User: The target is a DUF600 domain-containing protein from Pseudoalteromonas: MNMYTTIDAIPQQLGQYLYQYIDQAWFEAELILEQTETTYDCWAYYFPMEAPLEQIDISVSDDIAALFKLLYDHGINSQPEQWQRVIFNIKPSGQFSINFEKDNDDDVDA

The starting binder is a nanobody, numbered sequentially along its chain: QVQLQESGGGLVQAGGSLRLSCAASGNTSSLGIAGWYRQAPGKEREFVAGINETVTSYADSVKGRFTISRDNAKNTVYLQMNSLKPEDTAVYYCAARDRKLRINYWGQGTQVTVSS

In silico complex, binder last:
Amino acid sequence: MNMYTTIDAIPQQLGQYLYQYIDQAWFEAELILEQTETTYDCWAYYFPMEAPLEQIDISVSDDIAALFKLLYDHGINSQPEQWQRVIFNIKPSGQFSINFEKDNDDDVDA
Amino acid sequence: QVQLQESGGGLVQAGGSLRLSCAASGNTSSLGIAGWYRQAPGKEREFVAGINETVTSYADSVKGRFTISRDNAKNTVYLQMNSLKPEDTAVYYCAARDRKLRINYWGQGTQVTVSS
Repeated sequence: MNMYTTIDAIPQQLGQYLYQYIDQAWFEAELILEQTETTYDCWAYYFPMEAPLEQIDISVSDDIAALFKLLYDHGINSQPEQWQRVIFNIKPSGQFSINFEKDNDDDVDA
Repeated sequence: QVQLQESGGGLVQAGGSLRLSCAASGNTSSLGIAGWYRQAPGKEREFVAGINETVTSYADSVKGRFTISRDNAKNTVYLQMNSLKPEDTAVYYCAARDRKLRINYWGQGTQVTVSS
């Protein structure tokens, strides 16, 4: 395993994977990692240009999930919160965002 | 919760124009993709136009005649409909996706009727 993958290079690698997977015009794509107590889940989807509210799933390879896990771990070490997931959102232009989420208090989203 | 309310529908003669508005209220800070769909009697609902921060898209049947736009300060999405045809007659629905909750919201619809 190459131990020298830089955190700054991960978003480009995630984006390239999603670009290579999507074979039609699209509005945006998302890759999500959710941390549980014992493991994590990773999944992805995009919204096609001809049906932009109809999600189409993207298979996530083990290598991509591992890269996203590295980004997640770096992020939680930098801002120590009780985070549960991270979302990578990207548009065809290359504009992207990375947002960490935690489950809300029970009072907020009953 | 988010509520979407369409307005601007009505009766218009062929060749005319209408502008639909979709005002979003409630907890709107996570809304991303928005769009317009339509449903004519006895037909399935079909996509008309969509928009996010950087992309717009149109169904082939409306390209060049319809324009979607967004005013983020007003939380409102617009559909400008020009050169209207009788086959554009339908109930038009606004829809938007909440990226945080990862769900879609739909309005109640507004009737557009184009007479020949």

What is the site like?

Expert: The target's strands present Phe27, Ile32, Trp43, Tyr45, Phe47 and Ile87 among the charged Glu28, Glu30, Arg85, Lys91 and Glu101. Beside them is a loop running through Met49, Pro52 and Leu53. All structures and binding outcomes here are computed, not measured.

User: Each round alters the best binder so far, the incumbent. Say whether Asn104Gln raises binding.

Expert: It doesn't; predicted binding is flat, so the starting design stays. In CDR3, Asn104 touches target Leu53 and hydrogen-bonds to its backbone. The longer Gln keeps only the packing, though new contacts from neighbouring arginines may compensate.

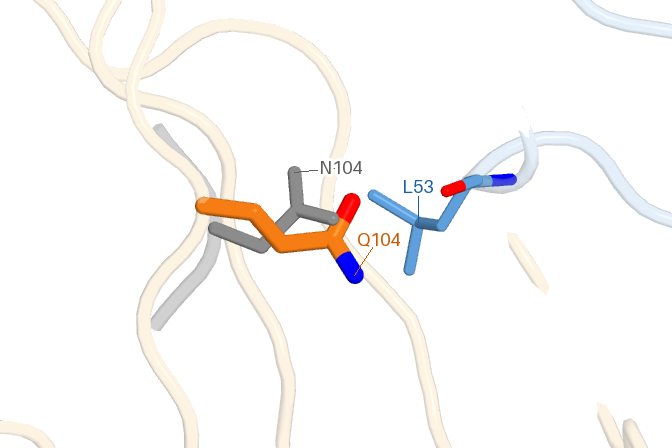
Asn104Gln beside target Leu53, with the old side chain gray, the new one orange and target residues blue. These views use one predicted model apiece and draw its polar contacts as dashes; the discussion ignores those that don't recur across predictions.

User: After Arg99Glu, how well does this binder bind?

Expert: Probably less well than before. Arg99 in CDR3 forms a salt bridge with target Glu28, whereas Glu puts a negative charge near both Glu28 and Glu30, which likely repel it. Binder Asn52 also loses its hydrogen bonds.

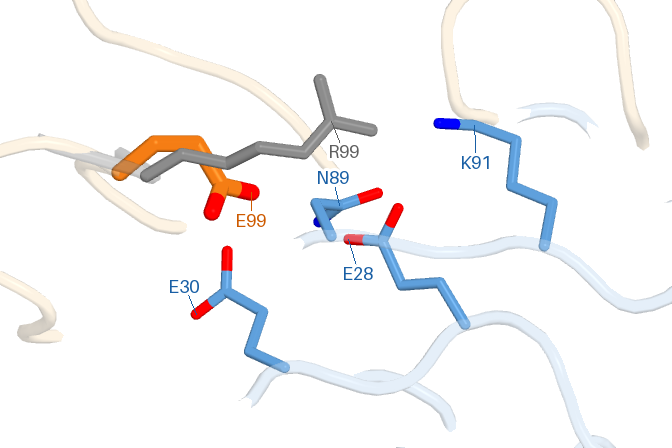
Arg99Glu with target Glu28, Glu30 and Lys91.

User: Predict the outcome of Arg97Val + Arg99Asp on complex formation.

Expert: It is predicted to be strongly disfavoured. In CDR3, Val97 keeps arginine's contact with target Phe47 and adds Leu53, but Asp99 gives up the Glu28 salt bridge and finds no lasting partner. Either swap could be responsible.

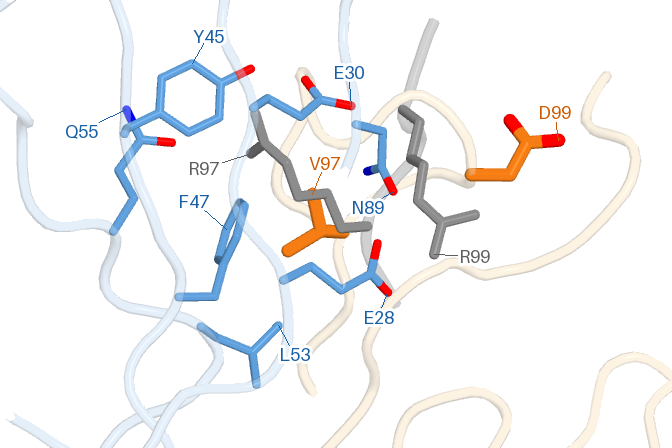
Arg97Val + Arg99Asp with target Glu28, Glu30, Phe47 and Leu53.

User: Is Asn52Ile + Val55Ile an improvement or a regression?

Expert: A predicted regression. In CDR2, Ile52 still touches target Phe27 but cannot make asparagine's hydrogen bonds to that backbone and Glu28. Ile55 keeps target Met49 while losing Phe27 and Pro92. Added hydrophobic bulk seems a poor fit here.

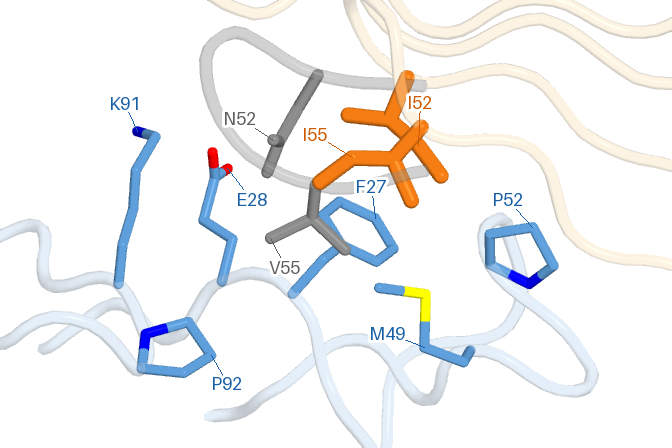
Asn52Ile + Val55Ile with target Phe27, Glu28, Met49 and Pro92.

User: Does the binder bind better with Gly50Val + Arg102Tyr?

Expert: No, it is predicted to bind far worse. Originally, Gly50 in CDR2 grazes target Phe27, while Arg102 in CDR3 lies against Ile32 and pairs with Glu101. The variant has no reliable placement, so contacts cannot explain the drop.

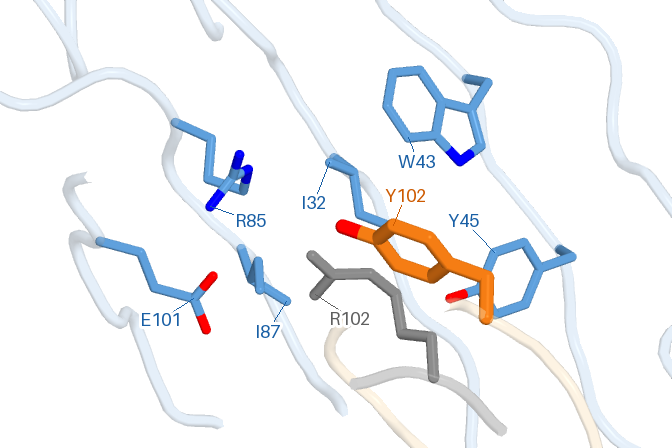
Arg102Tyr with target Ile32, Arg85 and Glu101.

User: Say whether Gly50Leu + Val55Glu raises binding.

Expert: It doesn't; it lowers predicted binding. Leu50 reaches target Pro52 and Leu53, while binder Ile33 loses its contact with that proline. Glu55 trades target Met49 for Lys91 and a hydrogen bond to the Ser93 backbone. These extra contacts don't explain the loss.

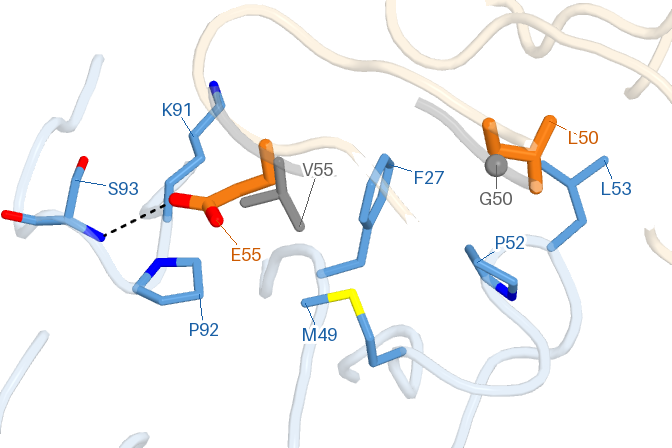
Gly50Leu + Val55Glu with target Phe27, Pro52, Leu53 and Ser93.

User: After Gly50Asn + Asn104Gln, how well does it bind?

Expert: Probably less well. Asn50 rests against target Phe27 and Pro52, binder Ile33 again loses that proline, and Gln104 lacks the backbone hydrogen bond. Since Asn104Gln alone is about neutral, suspicion falls on position 50, where a side chain may crowd its neighbours.

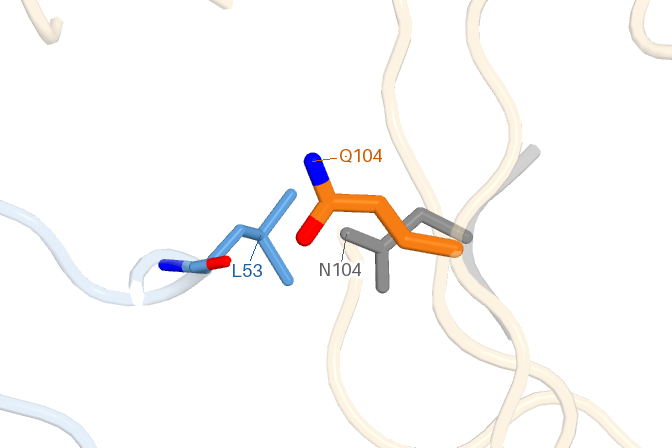
Asn104Gln beside target Leu53.

User: Predict the outcome of Gly50Trp + Glu53Ser.

Expert: Complex formation is predicted to be strongly disfavoured. Trp50 spreads over target Phe27, Met49 and Pro52, while binder Asn52 loses its hold on Phe27. Ser53, also in CDR2, gives up glutamate's salt bridge to target Lys91. Crowding and the lost charge pair may both contribute.

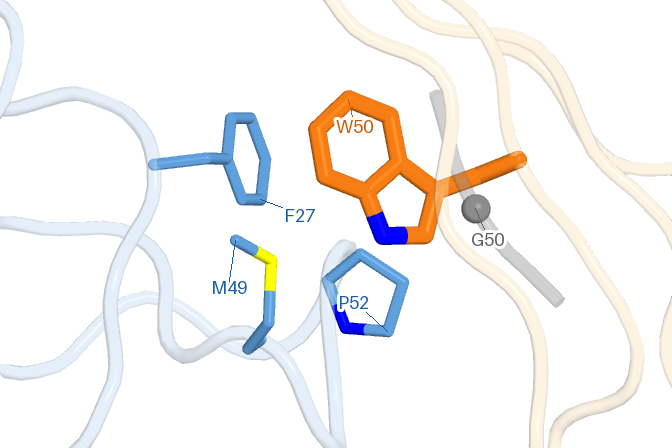
Gly50Trp with target Phe27, Met49 and Pro52.

User: Is Ile33Met + Arg97Met + Arg99His an improvement or a regression?

Expert: A large predicted regression. Ile33 in CDR1 normally nestles among target Phe27, Glu28, Phe47, Pro52 and Leu53, with the two arginines contacting Phe47 and Glu28. The variant's position on the target is uncertain, and no single swap can be blamed.

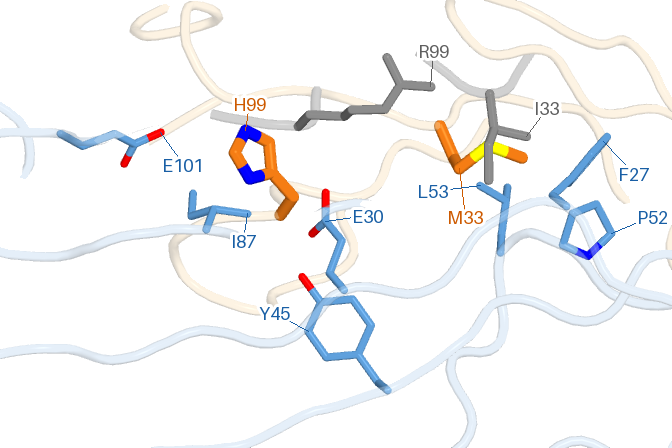
Ile33Met + Arg99His with target Phe27, Glu30, Pro52 and Leu53.

User: Does it bind better with Gly50Asp + Thr56Gln + Arg97Gln?

Expert: No, far worse in the prediction. Gly50 and Thr56 in CDR2 only brush the target around Phe27, and Arg97 leans on target Phe47. No dependable complex emerges, leaving the cause open. The starting design remains the incumbent.

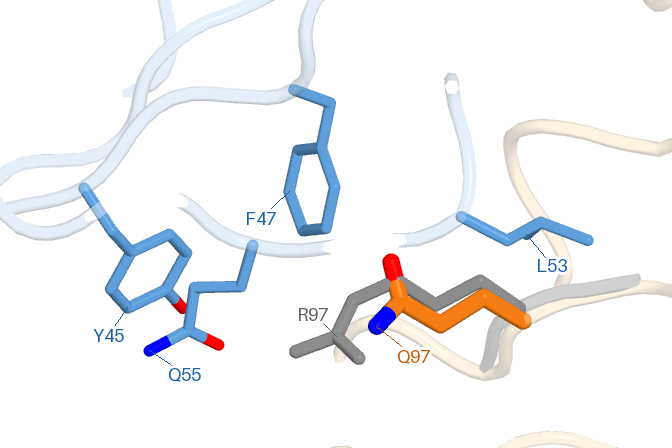
Arg97Gln, overlaid on the earlier design's pose, with target Tyr45 and Phe47.

User: Say whether Arg97Tyr raises binding.

Expert: It does in the prediction, and becomes the incumbent. Tyr keeps arginine's packing against target Phe47, adds packing against Glu30, and hydrogen-bonds to Glu30 and Tyr45. A ring tipped with a hydroxyl seems to suit this partly aromatic, partly polar patch.

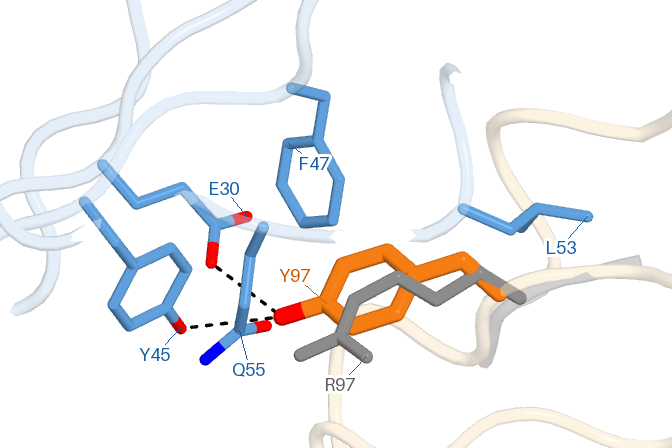
Arg97Tyr with target Glu30, Tyr45 and Phe47.

User: After Ile33Met + Ile51Thr + Glu53Ser, how well does it bind?

Expert: Probably far less well. The swaps replace the well-packed Ile33, the peripheral Ile51 in CDR2, and the partner of target Lys91. Without a trustworthy pose, there are no new contacts to interpret.

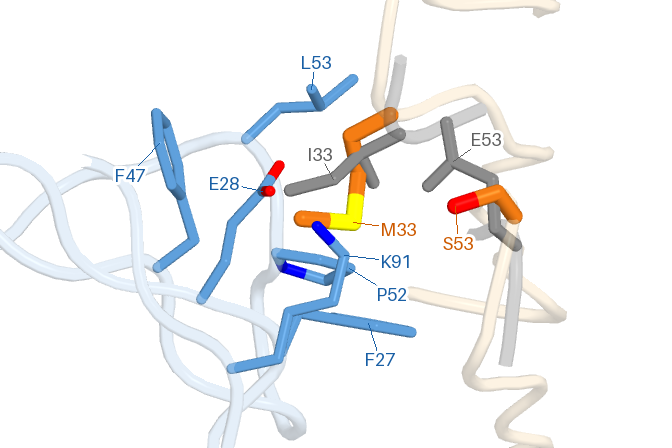
Ile33Met + Glu53Ser with target Phe27, Phe47, Leu53 and Lys91.

User: Predict the outcome of Tyr97His.

Expert: Complex formation is predicted to be disfavoured. His still touches target Phe47 but loses the hydrogen bonds to Glu30 and Tyr45, presumably because the smaller ring cannot reach them.

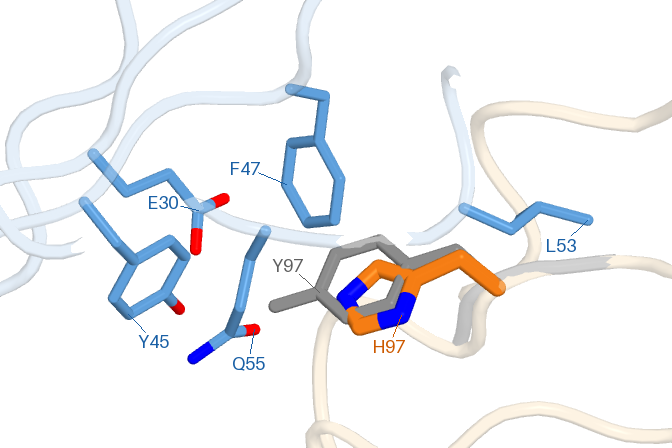
Tyr97His with target Glu30, Tyr45 and Phe47.

User: Is Tyr97Val an improvement or a regression?

Expert: A large predicted regression. Val contacts target Phe47 and Leu53, but has neither a ring nor a polar tip for Glu30 and Tyr45. Binder Ser57 also loses its hydrogen bond to the target's Met49 backbone. Hydrophobic contact alone appears insufficient, and Tyr97 stays.

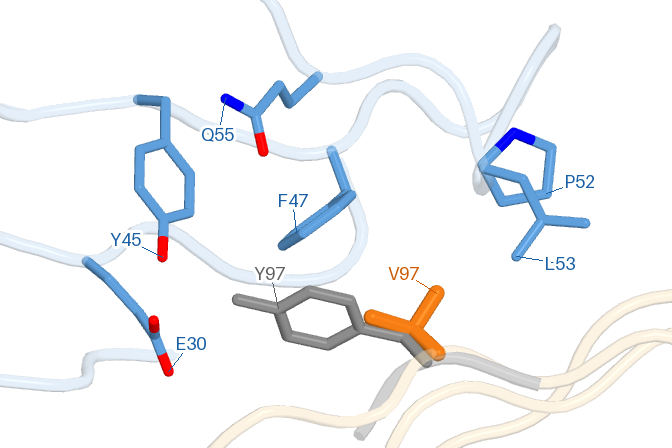
Tyr97Val with target Glu30, Tyr45, Phe47 and Leu53.

User: Does it bind better with Ile51Ser?

Expert: No, it is predicted to bind worse. Both residues merely graze target Phe27, so contacts don't explain it. Isoleucine may instead support the shape of CDR2 from within the nanobody.

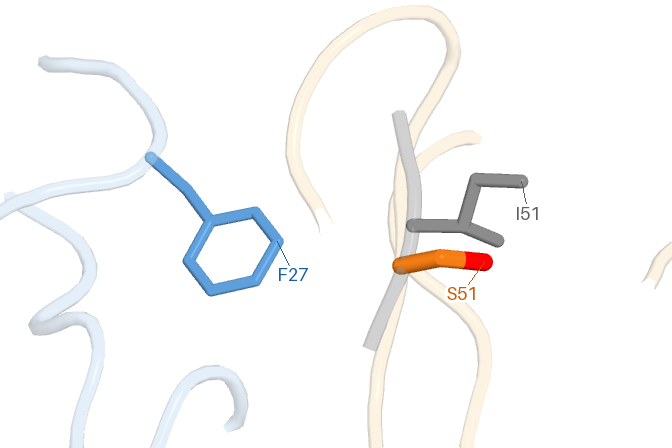
Ile51Ser beside target Phe27.

User: Say whether Asn52Asp + Arg99Lys + Ile103Lys raises binding.

Expert: It does in the prediction, and all three carry forward. Asp52 stays on target Phe27 but exchanges a hydrogen bond to Glu28 for an unfavourable like-charge approach. Lys99 drops the Glu28 salt bridge and just brushes Glu101. Position 103 in CDR3 makes no stable contact either way. The contacts don't account for the gain, and no swap earns individual credit.

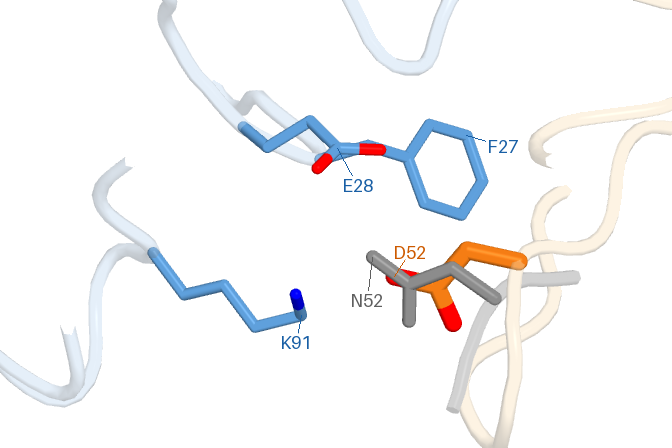
Asn52Asp with target Phe27, Glu28 and Lys91.

User: After Glu53Asp + Arg102Ile, how well does it bind?

Expert: Probably better than before, and both swaps stay. Asp53 forms a salt bridge with target Lys91, which Glu53 only skims in the previous incumbent. Ile102 gives up the Glu101 salt bridge but escapes repulsion from Arg85, and adds Trp43 to its packing against Ile32 and Ile87. Binder Lys100 also gains a salt bridge to target Asp107. Any of these may help.

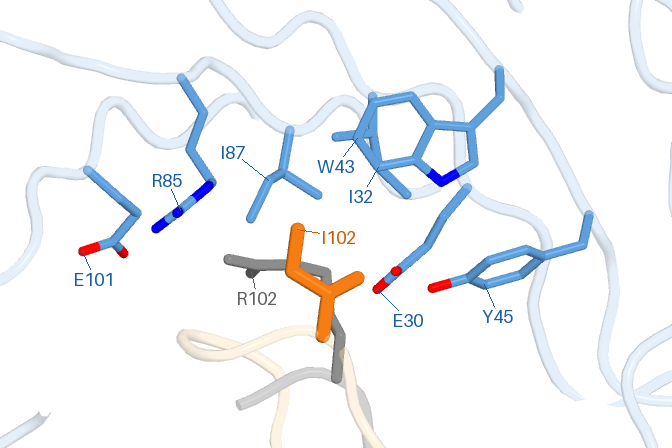
Arg102Ile with target Ile32, Trp43, Arg85, Ile87 and Glu101.

User: Which design comes out best?

Expert: This last incumbent, carrying Asn52Asp + Glu53Asp + Arg97Tyr + Arg99Lys + Arg102Ile + Ile103Lys. Its interface is confidently modelled, and it is predicted to bind far better than the start.

Its sequence is: QVQLQESGGGLVQAGGSLRLSCAASGNTSSLGIAGWYRQAPGKEREFVAGIDDTVTSYADSVKGRFTISRDNAKNTVYLQMNSLKPEDTAVYYCAAYDKKLIKNYWGQGTQVTVSS

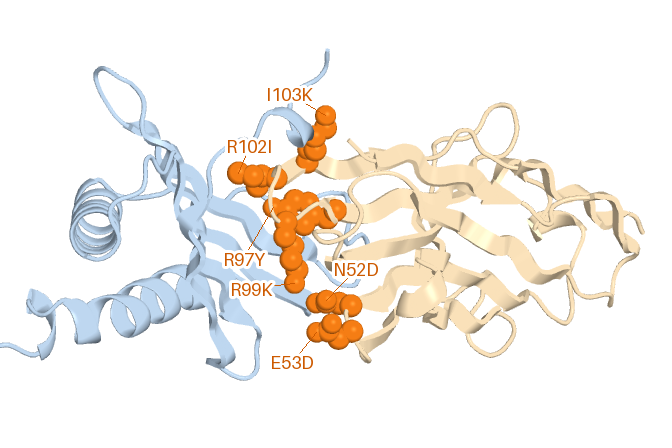
The whole final complex, with the target pale blue, the binder pale orange and the changed side chains as orange spheres.

User: What does this target want from a binder?

Expert: The predictions most clearly favour tyrosine at binder position 97, packing against target Phe47 and hydrogen-bonding to Glu30 and Tyr45. With support only from combined swaps, they also favour a hydrophobic residue at 102 for target Ile32, Trp43 and Ile87, a short acid at 53 for Lys91, and Asp52 alongside Lys99 and Lys103.

Retained binder residues complete the modelled interface. Ile33 and the framework's Tyr37 and Phe47 provide hydrophobic cover for the target loop around Pro52 and Leu53. Val55 and Ser57 sit on target Phe27, Ser57 also hydrogen-bonds to the Met49 backbone, and Lys100 pairs with Asp107.

The predictions argue against an acid at binder position 99, His or Val at 97, and Ser at 51. Every variant replacing Gly50 or Ile33 also fares worse, though always with other swaps, so leaving both alone is the safer choice.